# Mutating a minibinder against 7-cyano-7-deazaguanine synthase

A loop proline, with leucines and aspartates for neighbors, marks this site on 7-cyano-7-deazaguanine synthase from Planctomycetota. The surrounding helices also mix nonpolar and acidic side chains.

Target sequence: MLDTSPRTVVLVDGSIESLTCAAIAMDRIEANNQSAKVLALSFFERSESAENHSLQQAIERQFEFLGCTPSSTELQASVGRLGLVKALDLAGPQGTILWGHRCTMNPDAIADTLALVDHLAGVARYSQPSYLVHFDLPLLDLTAGQVLDLASALGAPLGACWSCQHAGHAPCGECPSCSSWLEASKASGRPLPWVETPTVG

Starting binder, 78 residues: MKKRKFSKYDKFRKEESQGILSIVIKELEKDSKEVVEEVKSLQKQIREAENPEDVEFSRSRIRSVLYKYFKKKKKKKK

Predicted complex (target, then binder):
Amino acid sequence: MLDTSPRTVVLVDGSIESLTCAAIAMDRIEANNQSAKVLALSFFERSESAENHSLQQAIERQFEFLGCTPSSTELQASVGRLGLVKALDLAGPQGTILWGHRCTMNPDAIADTLALVDHLAGVARYSQPSYLVHFDLPLLDLTAGQVLDLASALGAPLGACWSCQHAGHAPCGECPSCSSWLEASKASGRPLPWVETPTVG
Amino acid sequence: MKKRKFSKYDKFRKEESQGILSIVIKELEKDSKEVVEEVKSLQKQIREAENPEDVEFSRSRIRSVLYKYFKKKKKKKK
């Protein structure tokens, strides 16, 4: 039996951004009492190493948060744009693709991203004009601190993330990603669960 | 079509009203007051929206305004 309900596809990469998008999706369903189907699609920009166990665990936890089974349909393309194209097909007509991409306060990068998603949606409409899939990039214009504020407001479980650029049992604390999130955490006053909370004793 | 209720994300955007505008201001303060004024007007519409569809419409409108101006700017720079 064909399911004609609108679909929401969340792009999952284990990041804080993708978790926040997952939380947005769940919040929208709760607010609207919808029986809309939420799907998860994982993808990797260049390649994903099986040795990065912590990243794989984060992705699996984000799938679990969405109520999705950790998936053998993981996109293994070396280029993230293949994941975006696959998401068009998965979302279906009237579907929404939630993508946690952020452009680091750069209007030119924002414009480039918007052109990209406009063209991708146009590809679907070119072959089938009634295929009204669209991309939603709720975090595109947010700072890292704003993402942490939003994640807190949504009750997103930040422990389900791996943002370190290196493999390991714990975030390295030294890579550009770790430094950026630590700085955002300090500025926003939002603790990160992998950083020890200040306590007395 | 069933009207949607305000989600926590919608409420966040209404309270945070300056997300896209702050990016525009940082990059365009010297270039175009018209774009800044247009974005400010749309952010006011977000703050005043009575339903989530109007929030989404105004967000989409802001993105369209930014897309058009930066697309033109890139063509002139080529």

The binder meets the target mainly through helices 1 and 3. Every structure and binding outcome here comes from computational prediction, and none is measured.

## 1. p.Tyr67Lys

Binder Tyr67, in helix 3, rests on target Leu114 and Ala115. All told, the variant is predicted to bind more strongly, and it becomes the baseline. Lys67 still touches Leu114 and adds a salt bridge to target Asp118. Its hydrocarbon stem and charged tip seem to suit a nonpolar patch with an acidic edge.

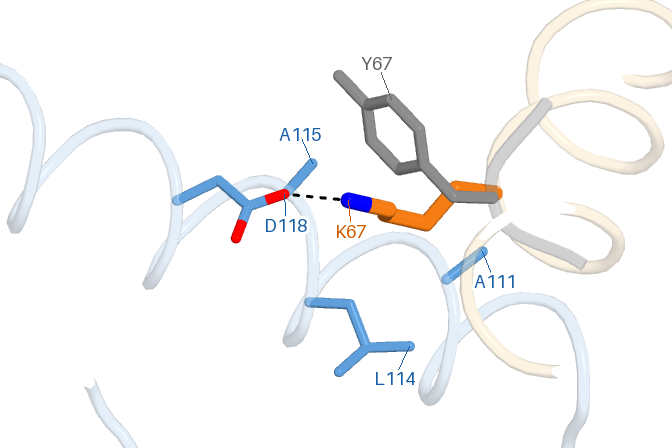
The p.Tyr67Lys site, with the old side chain gray, the new one orange, and target Leu114, Ala115 and Asp118 blue. Throughout, dashed lines are the polar contacts of just the one model drawn; only those that persist from model to model count as bonds in the text.

## 2. p.Leu66Asp

Binder Leu66, in helix 3, grazes target Ile110 and Ala111. The mutation likely disfavors complex formation severely. No reliable bound arrangement emerges, perhaps because a carboxylate must shed water beside nonpolar residues that offer nothing in return.

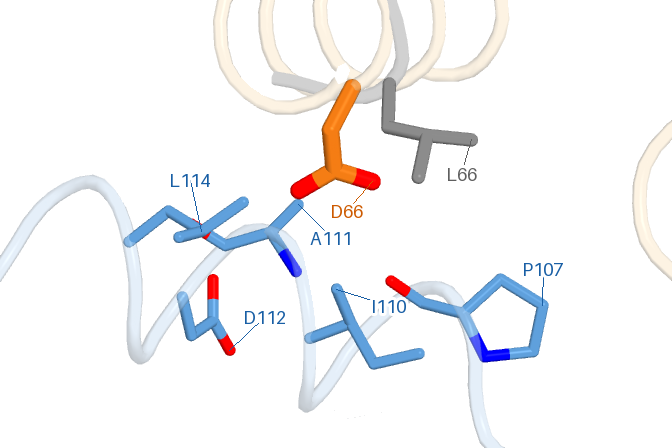
The p.Leu66Asp variant laid onto the earlier pose, beside target Ile110 and Ala111.

## 3. p.Phe12Glu + p.Ile20Phe + p.Ile62Phe + p.Leu66Val

In binder helix 1, Phe12 lies against target Leu142, Gln146, Asp149 and Leu150, and Ile20 against target Asp141. Binder Ile62 and Leu66 make little or no contact. We'd expect binding to be far weaker than the baseline's. The binder's placement becomes uncertain. Trading a well-packed ring for an acid may contribute, but no mutation is isolated.

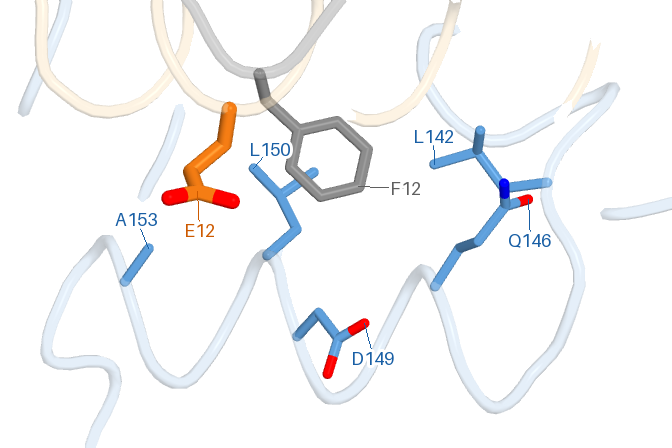
The p.Phe12Glu site with target Leu142, Gln146, Asp149 and Leu150.

## 4. p.Tyr9Ile

Binder Tyr9, in helix 1, nestles among target Ile24, Pro138 and Leu150 and hydrogen-bonds to the proline's backbone. Overall, the variant is predicted to bind much more weakly. No dependable complex appears, suggesting that hydrophobicity is not enough: isoleucine lacks tyrosine's reach, ring and hydroxyl.

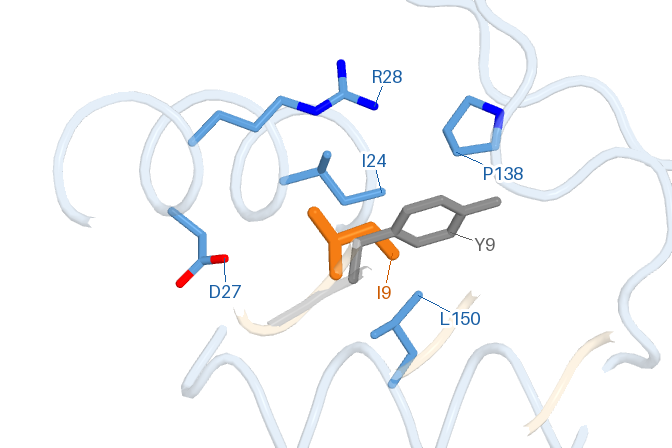
The p.Tyr9Ile site with target Ile24, Pro138 and Leu150.

## 5. p.Ile20Phe

Binder Ile20 leans on target Asp141. The mutation likely leaves complex formation about unchanged, and the baseline keeps isoleucine. Phe20 also reaches target Met105, Pro107 and Ile110, but the wider contact brings no evident gain.

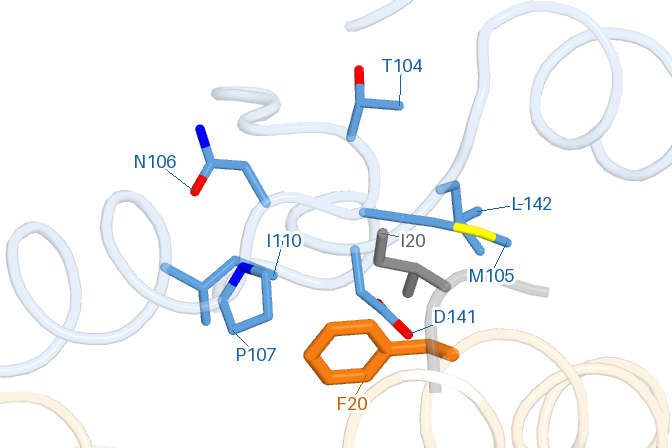
The p.Ile20Phe site with target Met105, Pro107, Ile110 and Asp141.

## 6. p.Tyr9Thr + p.Phe12Tyr + p.Gln18Val + p.Leu21Val

In binder helix 1, Tyr9 and Phe12 share target Leu150, Gln18 has no lasting partner, and Leu21 brushes target Asp141. We'd expect binding far weaker than the baseline's. The binder cannot be placed reliably. Losing Tyr9 could be enough, judging by design 4, though the other mutations may contribute.

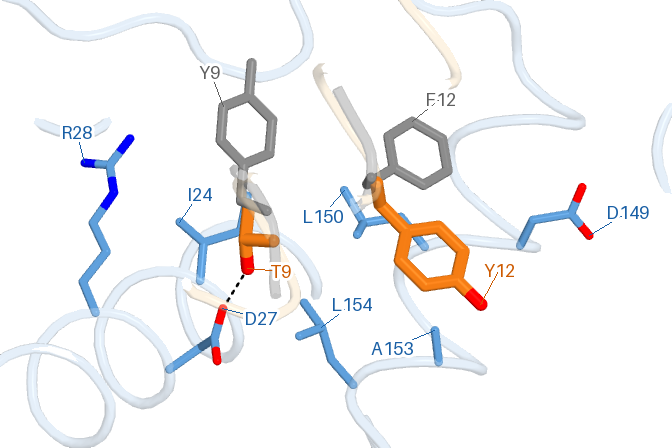
The p.Tyr9Thr + p.Phe12Tyr sites with target Ile24, Asp149 and Leu150.

## 7. p.Ile20Asn

Binder Ile20 presents a nonpolar side chain to target Asp141. On balance, the variant binds much more weakly in the prediction. Yet Asn20 touches target Met105 and hydrogen-bonds to target Gln146 and the Asp141 backbone. These contacts don't explain the loss; possibly the bonds fail to repay the cost of dehydrating an amide.

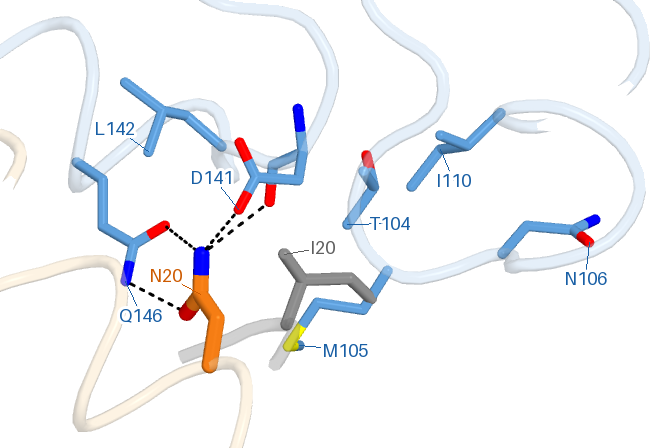
The p.Ile20Asn site with target Met105, Asp141 and Gln146.

## 8. p.Arg63Leu

Binder Arg63, in helix 3, touches target Leu114 and hydrogen-bonds to the backbone of target Leu137. The mutation likely favors complex formation, and it joins the baseline. Leu63 keeps the Leu114 contact, while binder Arg59 takes over the backbone bond, meets target Pro138 and forms a salt bridge with target Asp141. Leucine may supply the packing while freeing room for that arginine.

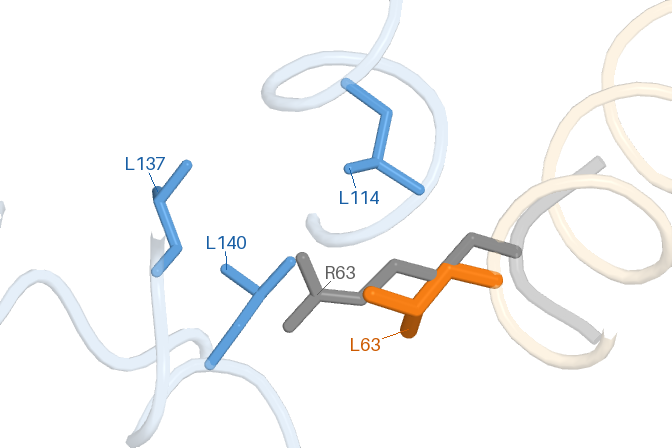
The p.Arg63Leu site with target Leu114, Leu137 and Leu140.

## 9. p.Lys8Asn + p.Arg13Lys + p.Val24Leu + p.Arg59Lys

Binder Lys8 touches target Asp27 and Leu154, while binder Val24 has no regular partner. Both arginines pair with target Asp141 and hydrogen-bond to its loop's backbone. We'd expect binding to fall far below the baseline's. No trustworthy pose results. Lysine preserves charge, but may not reproduce arginine's multiple hydrogen bonds.

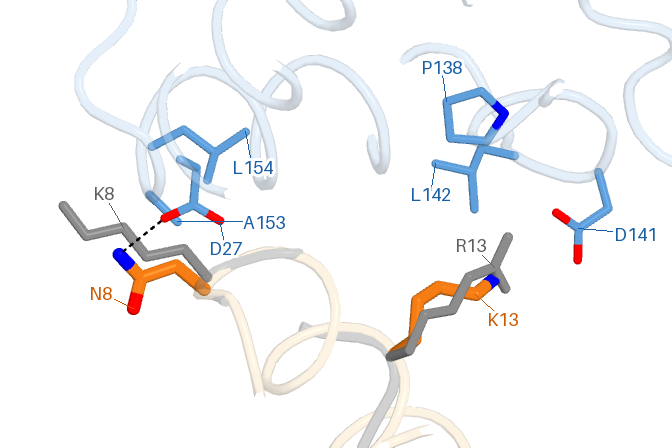
The p.Lys8Asn + p.Arg13Lys sites with target Asp27, Pro138, Asp141 and Leu154.

## 10. p.Glu16Ala + p.Ile20Leu + p.Gln43Leu + p.Phe70His

Binder Glu16 and Gln43 lack steady contacts. Binder Ile20 now touches target Leu142, and Phe70, in helix 3, covers target Pro107 and Ala111. All told, the variant is predicted to bind more strongly, and all four mutations enter the baseline.

His70 hydrogen-bonds to target Asp108 and Asp112, which phenylalanine's ring cannot do. Leu20 meets target Asp141, Ala16 skims target Leu142 and Gln146, and Leu43, in helix 2, stays off the interface. Binder Tyr9 loses its bond to target Pro138 but gains a backbone bond to target Asp27. Histidine plausibly helps, though the credit belongs to the set.

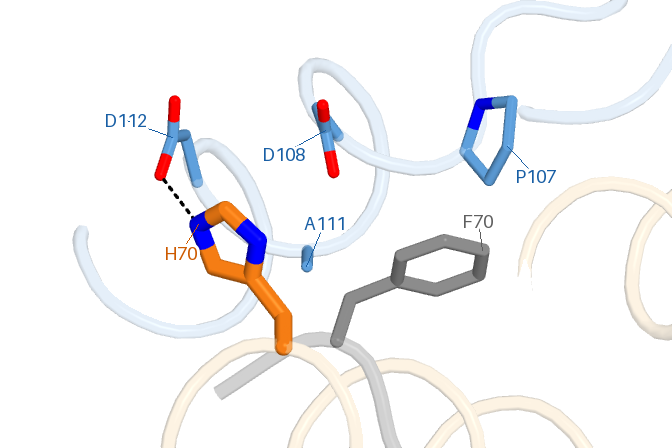
The p.Phe70His site with target Pro107, Asp108, Ala111 and Asp112.

## 11. p.Phe12Thr

Binder Phe12 spans target Leu142, Gln146, Asp149 and Leu150. The mutation likely disfavors complex formation strongly. Thr12 scarcely reaches Gln146 and Leu150, and binder Tyr9 slips off target Pro138. Threonine seems too small to cover this surface.

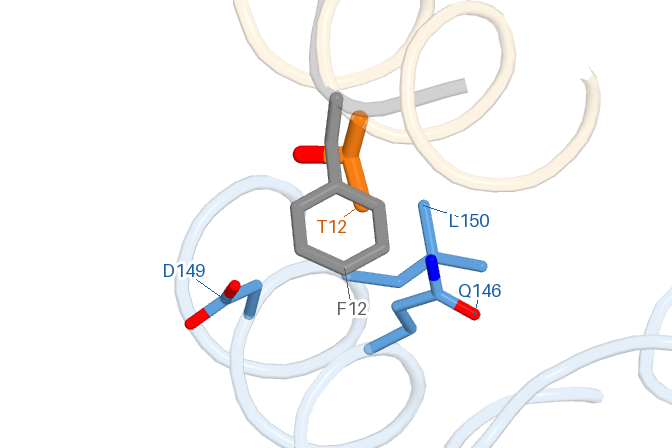
The p.Phe12Thr site, with the old binder laid onto the new pose, beside target Gln146, Asp149 and Leu150.

## 12. p.Ser7Gly + p.Glu27Leu + p.Arg59Lys + p.Lys67Ser

Ser7, in a binder loop, hydrogen-bonds to target Asp27, and binder Glu27 touches target Pro107. Binder Arg59 and Lys67 pair with target Asp141 and Asp118, respectively. We'd expect much weaker binding than the baseline's. Leu27 keeps its Pro107 contact, but the hydrogen bond and both salt bridges vanish, probably a cumulative cost.

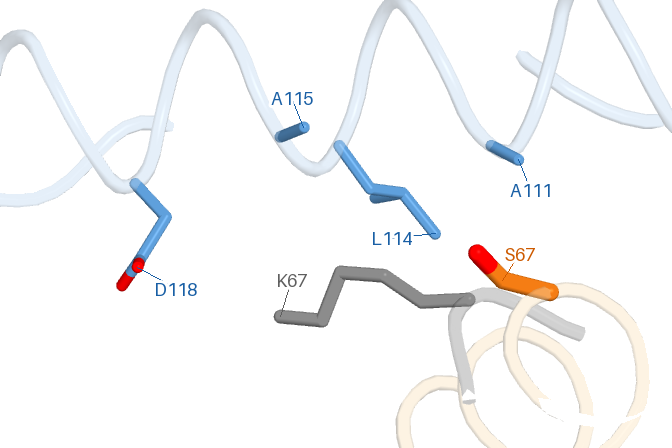
The p.Lys67Ser site with target Ala111, Leu114 and Asp118.

## 13. p.Arg4Tyr + p.Arg13Ile + p.Ser22Ala + p.Arg59Met

Binder Arg4 touches target Asn32 near the like-charged target Arg28, and binder Ser22 grazes target Met105. The other two arginines hold target Asp141. Altogether, the variant is predicted to bind far more weakly. Its placement is unresolved, plausibly because nonpolar replacements leave Asp141 without either salt bridge.

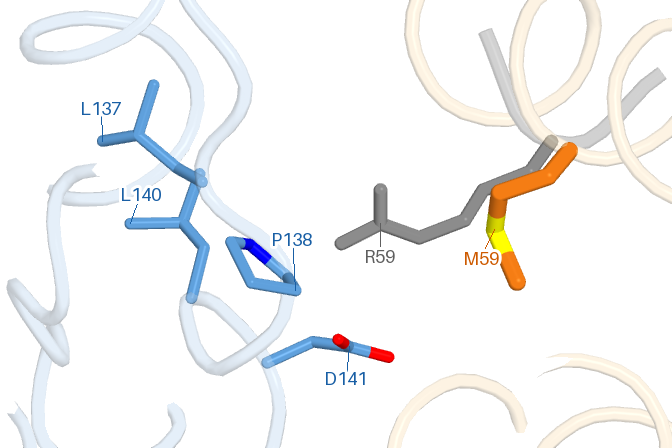
The p.Arg59Met site with target Leu137, Pro138 and Asp141.

## 14. p.His70Tyr

Binder His70 hydrogen-bonds to target Asp108 and Asp112. The mutation likely disfavors complex formation. Tyr70 lies against target Pro107 and Asp108 but makes neither bond, suggesting that the compact imidazole better fits this acidic pair.

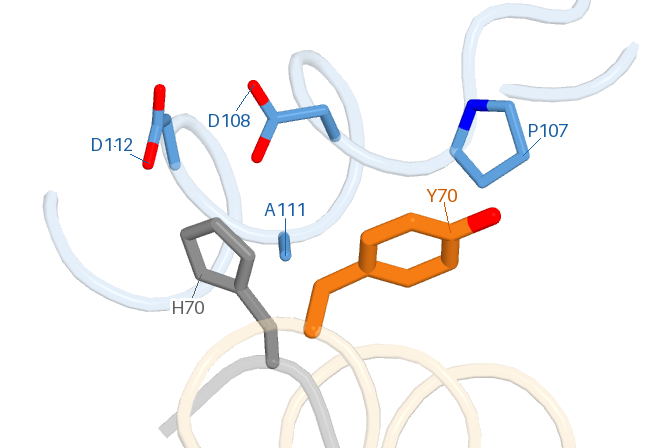
The p.His70Tyr site with target Pro107, Asp108 and Asp112.

## 15. p.Leu66Val

Binder Leu66 now sits against target Ile110. We'd expect binding on par with the baseline's, and leucine stays. Val66 contacts target Pro107 instead. Alongside design 2, this suggests that nonpolar character matters more here than exact size.

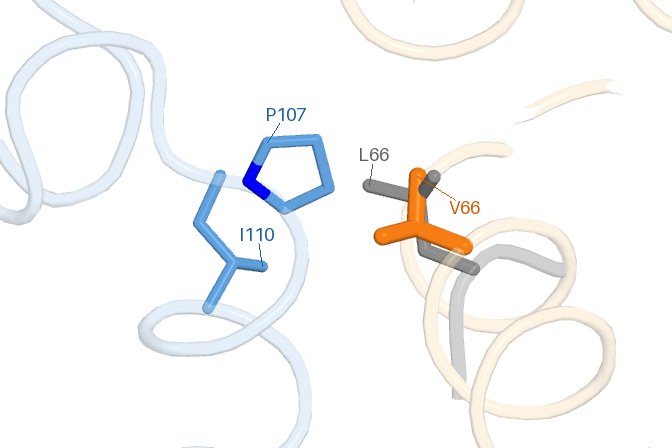
The p.Leu66Val site with target Pro107 and Ile110.

## 16. p.Phe12Glu + p.Arg13Tyr + p.Glu27Asp + p.His70Tyr

Binder Phe12, Arg13, Glu27 and His70 engage, respectively, the target's Leu150 patch, Asp141, Pro107 and the Asp108–Asp112 pair. In sum, the variant is predicted to bind more weakly. Glu12 packs against target Leu150 and Ala153, Tyr13 swaps the salt bridge for a hydrogen bond, binder Asp27 hardly reaches Pro107, and Tyr70 lacks histidine's bonds. New hydrogen bonds from binder Tyr9 and the Ala16 backbone may cushion these losses.

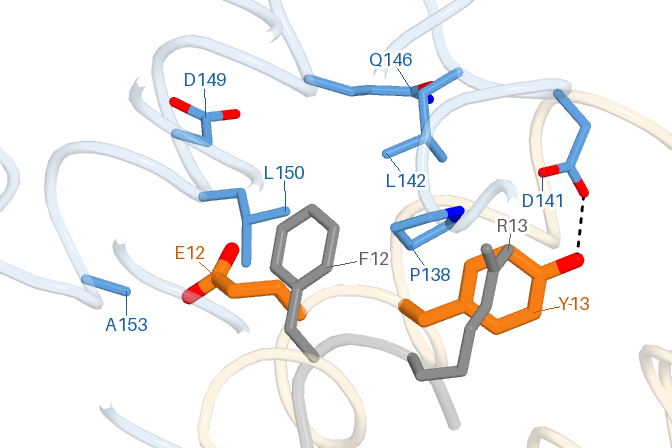
The p.Phe12Glu + p.Arg13Tyr sites with target Asp141, Leu150 and Ala153.

## 17. p.Lys8Asn + p.Lys26Glu + p.Glu27Lys + p.Arg59Ser

Binder Lys8 bonds through its backbone to target Asp27. Binder Lys26 and Glu27 touch target Pro107, the lysine also bonding to the backbone of target Met105. Binder Arg59 holds target Leu137 and Asp141. We'd expect binding far weaker than the baseline's. Asn8 retains the backbone bond, but Glu26 and Ser59 disengage and Lys27 only brushes Met105. Losing both attachments to target loops is a plausible cause.

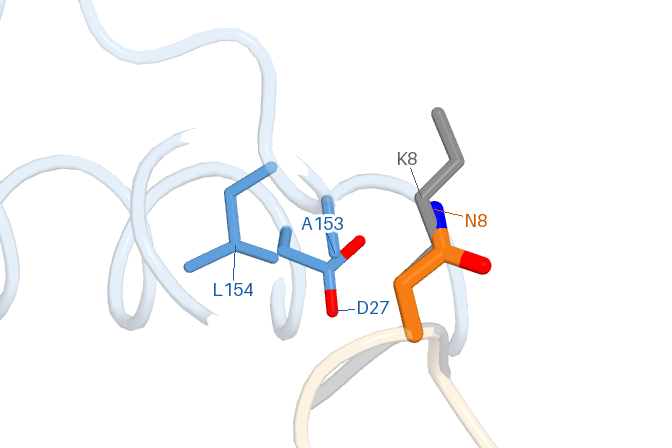
The p.Lys8Asn site with target Asp27, Ala153 and Leu154.

## What the predictions favor

Design 10 is the overall best, with predicted binding far stronger than the starting binder's and a confidently modelled interface. It carries p.Glu16Ala + p.Ile20Leu + p.Gln43Leu + p.Arg63Leu + p.Tyr67Lys + p.Phe70His.

Final sequence: MKKRKFSKYDKFRKEASQGLLSIVIKELEKDSKEVVEEVKSLLKQIREAENPEDVEFSRSRILSVLKKYHKKKKKKKK

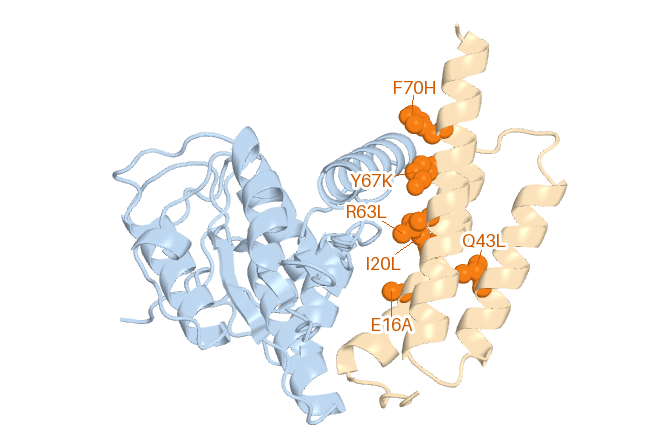
The whole final complex, with the target pale blue, the binder pale orange, and side chains that differ from the start as orange spheres.

On binder helix 1, the predictions favor two aromatic anchors, Tyr9 against target Pro138 and Phe12 against target Leu150, along with a nonpolar residue at position 20. On helix 3, they favor Leu63 on target Leu114, leucine or valine at 66, Lys67 reaching target Asp118, and His70 bridging target Asp108 and Asp112.

They also appear to favor arginine at binder positions 13 and 59, gripping target Asp141 and the nearby backbone. Every design replacing either fares worse, although neither is mutated alone.

The predictions argue against shrinking the aromatic anchors, placing an acid at binder position 66, or putting a small polar residue at 20, even one that adds hydrogen bonds.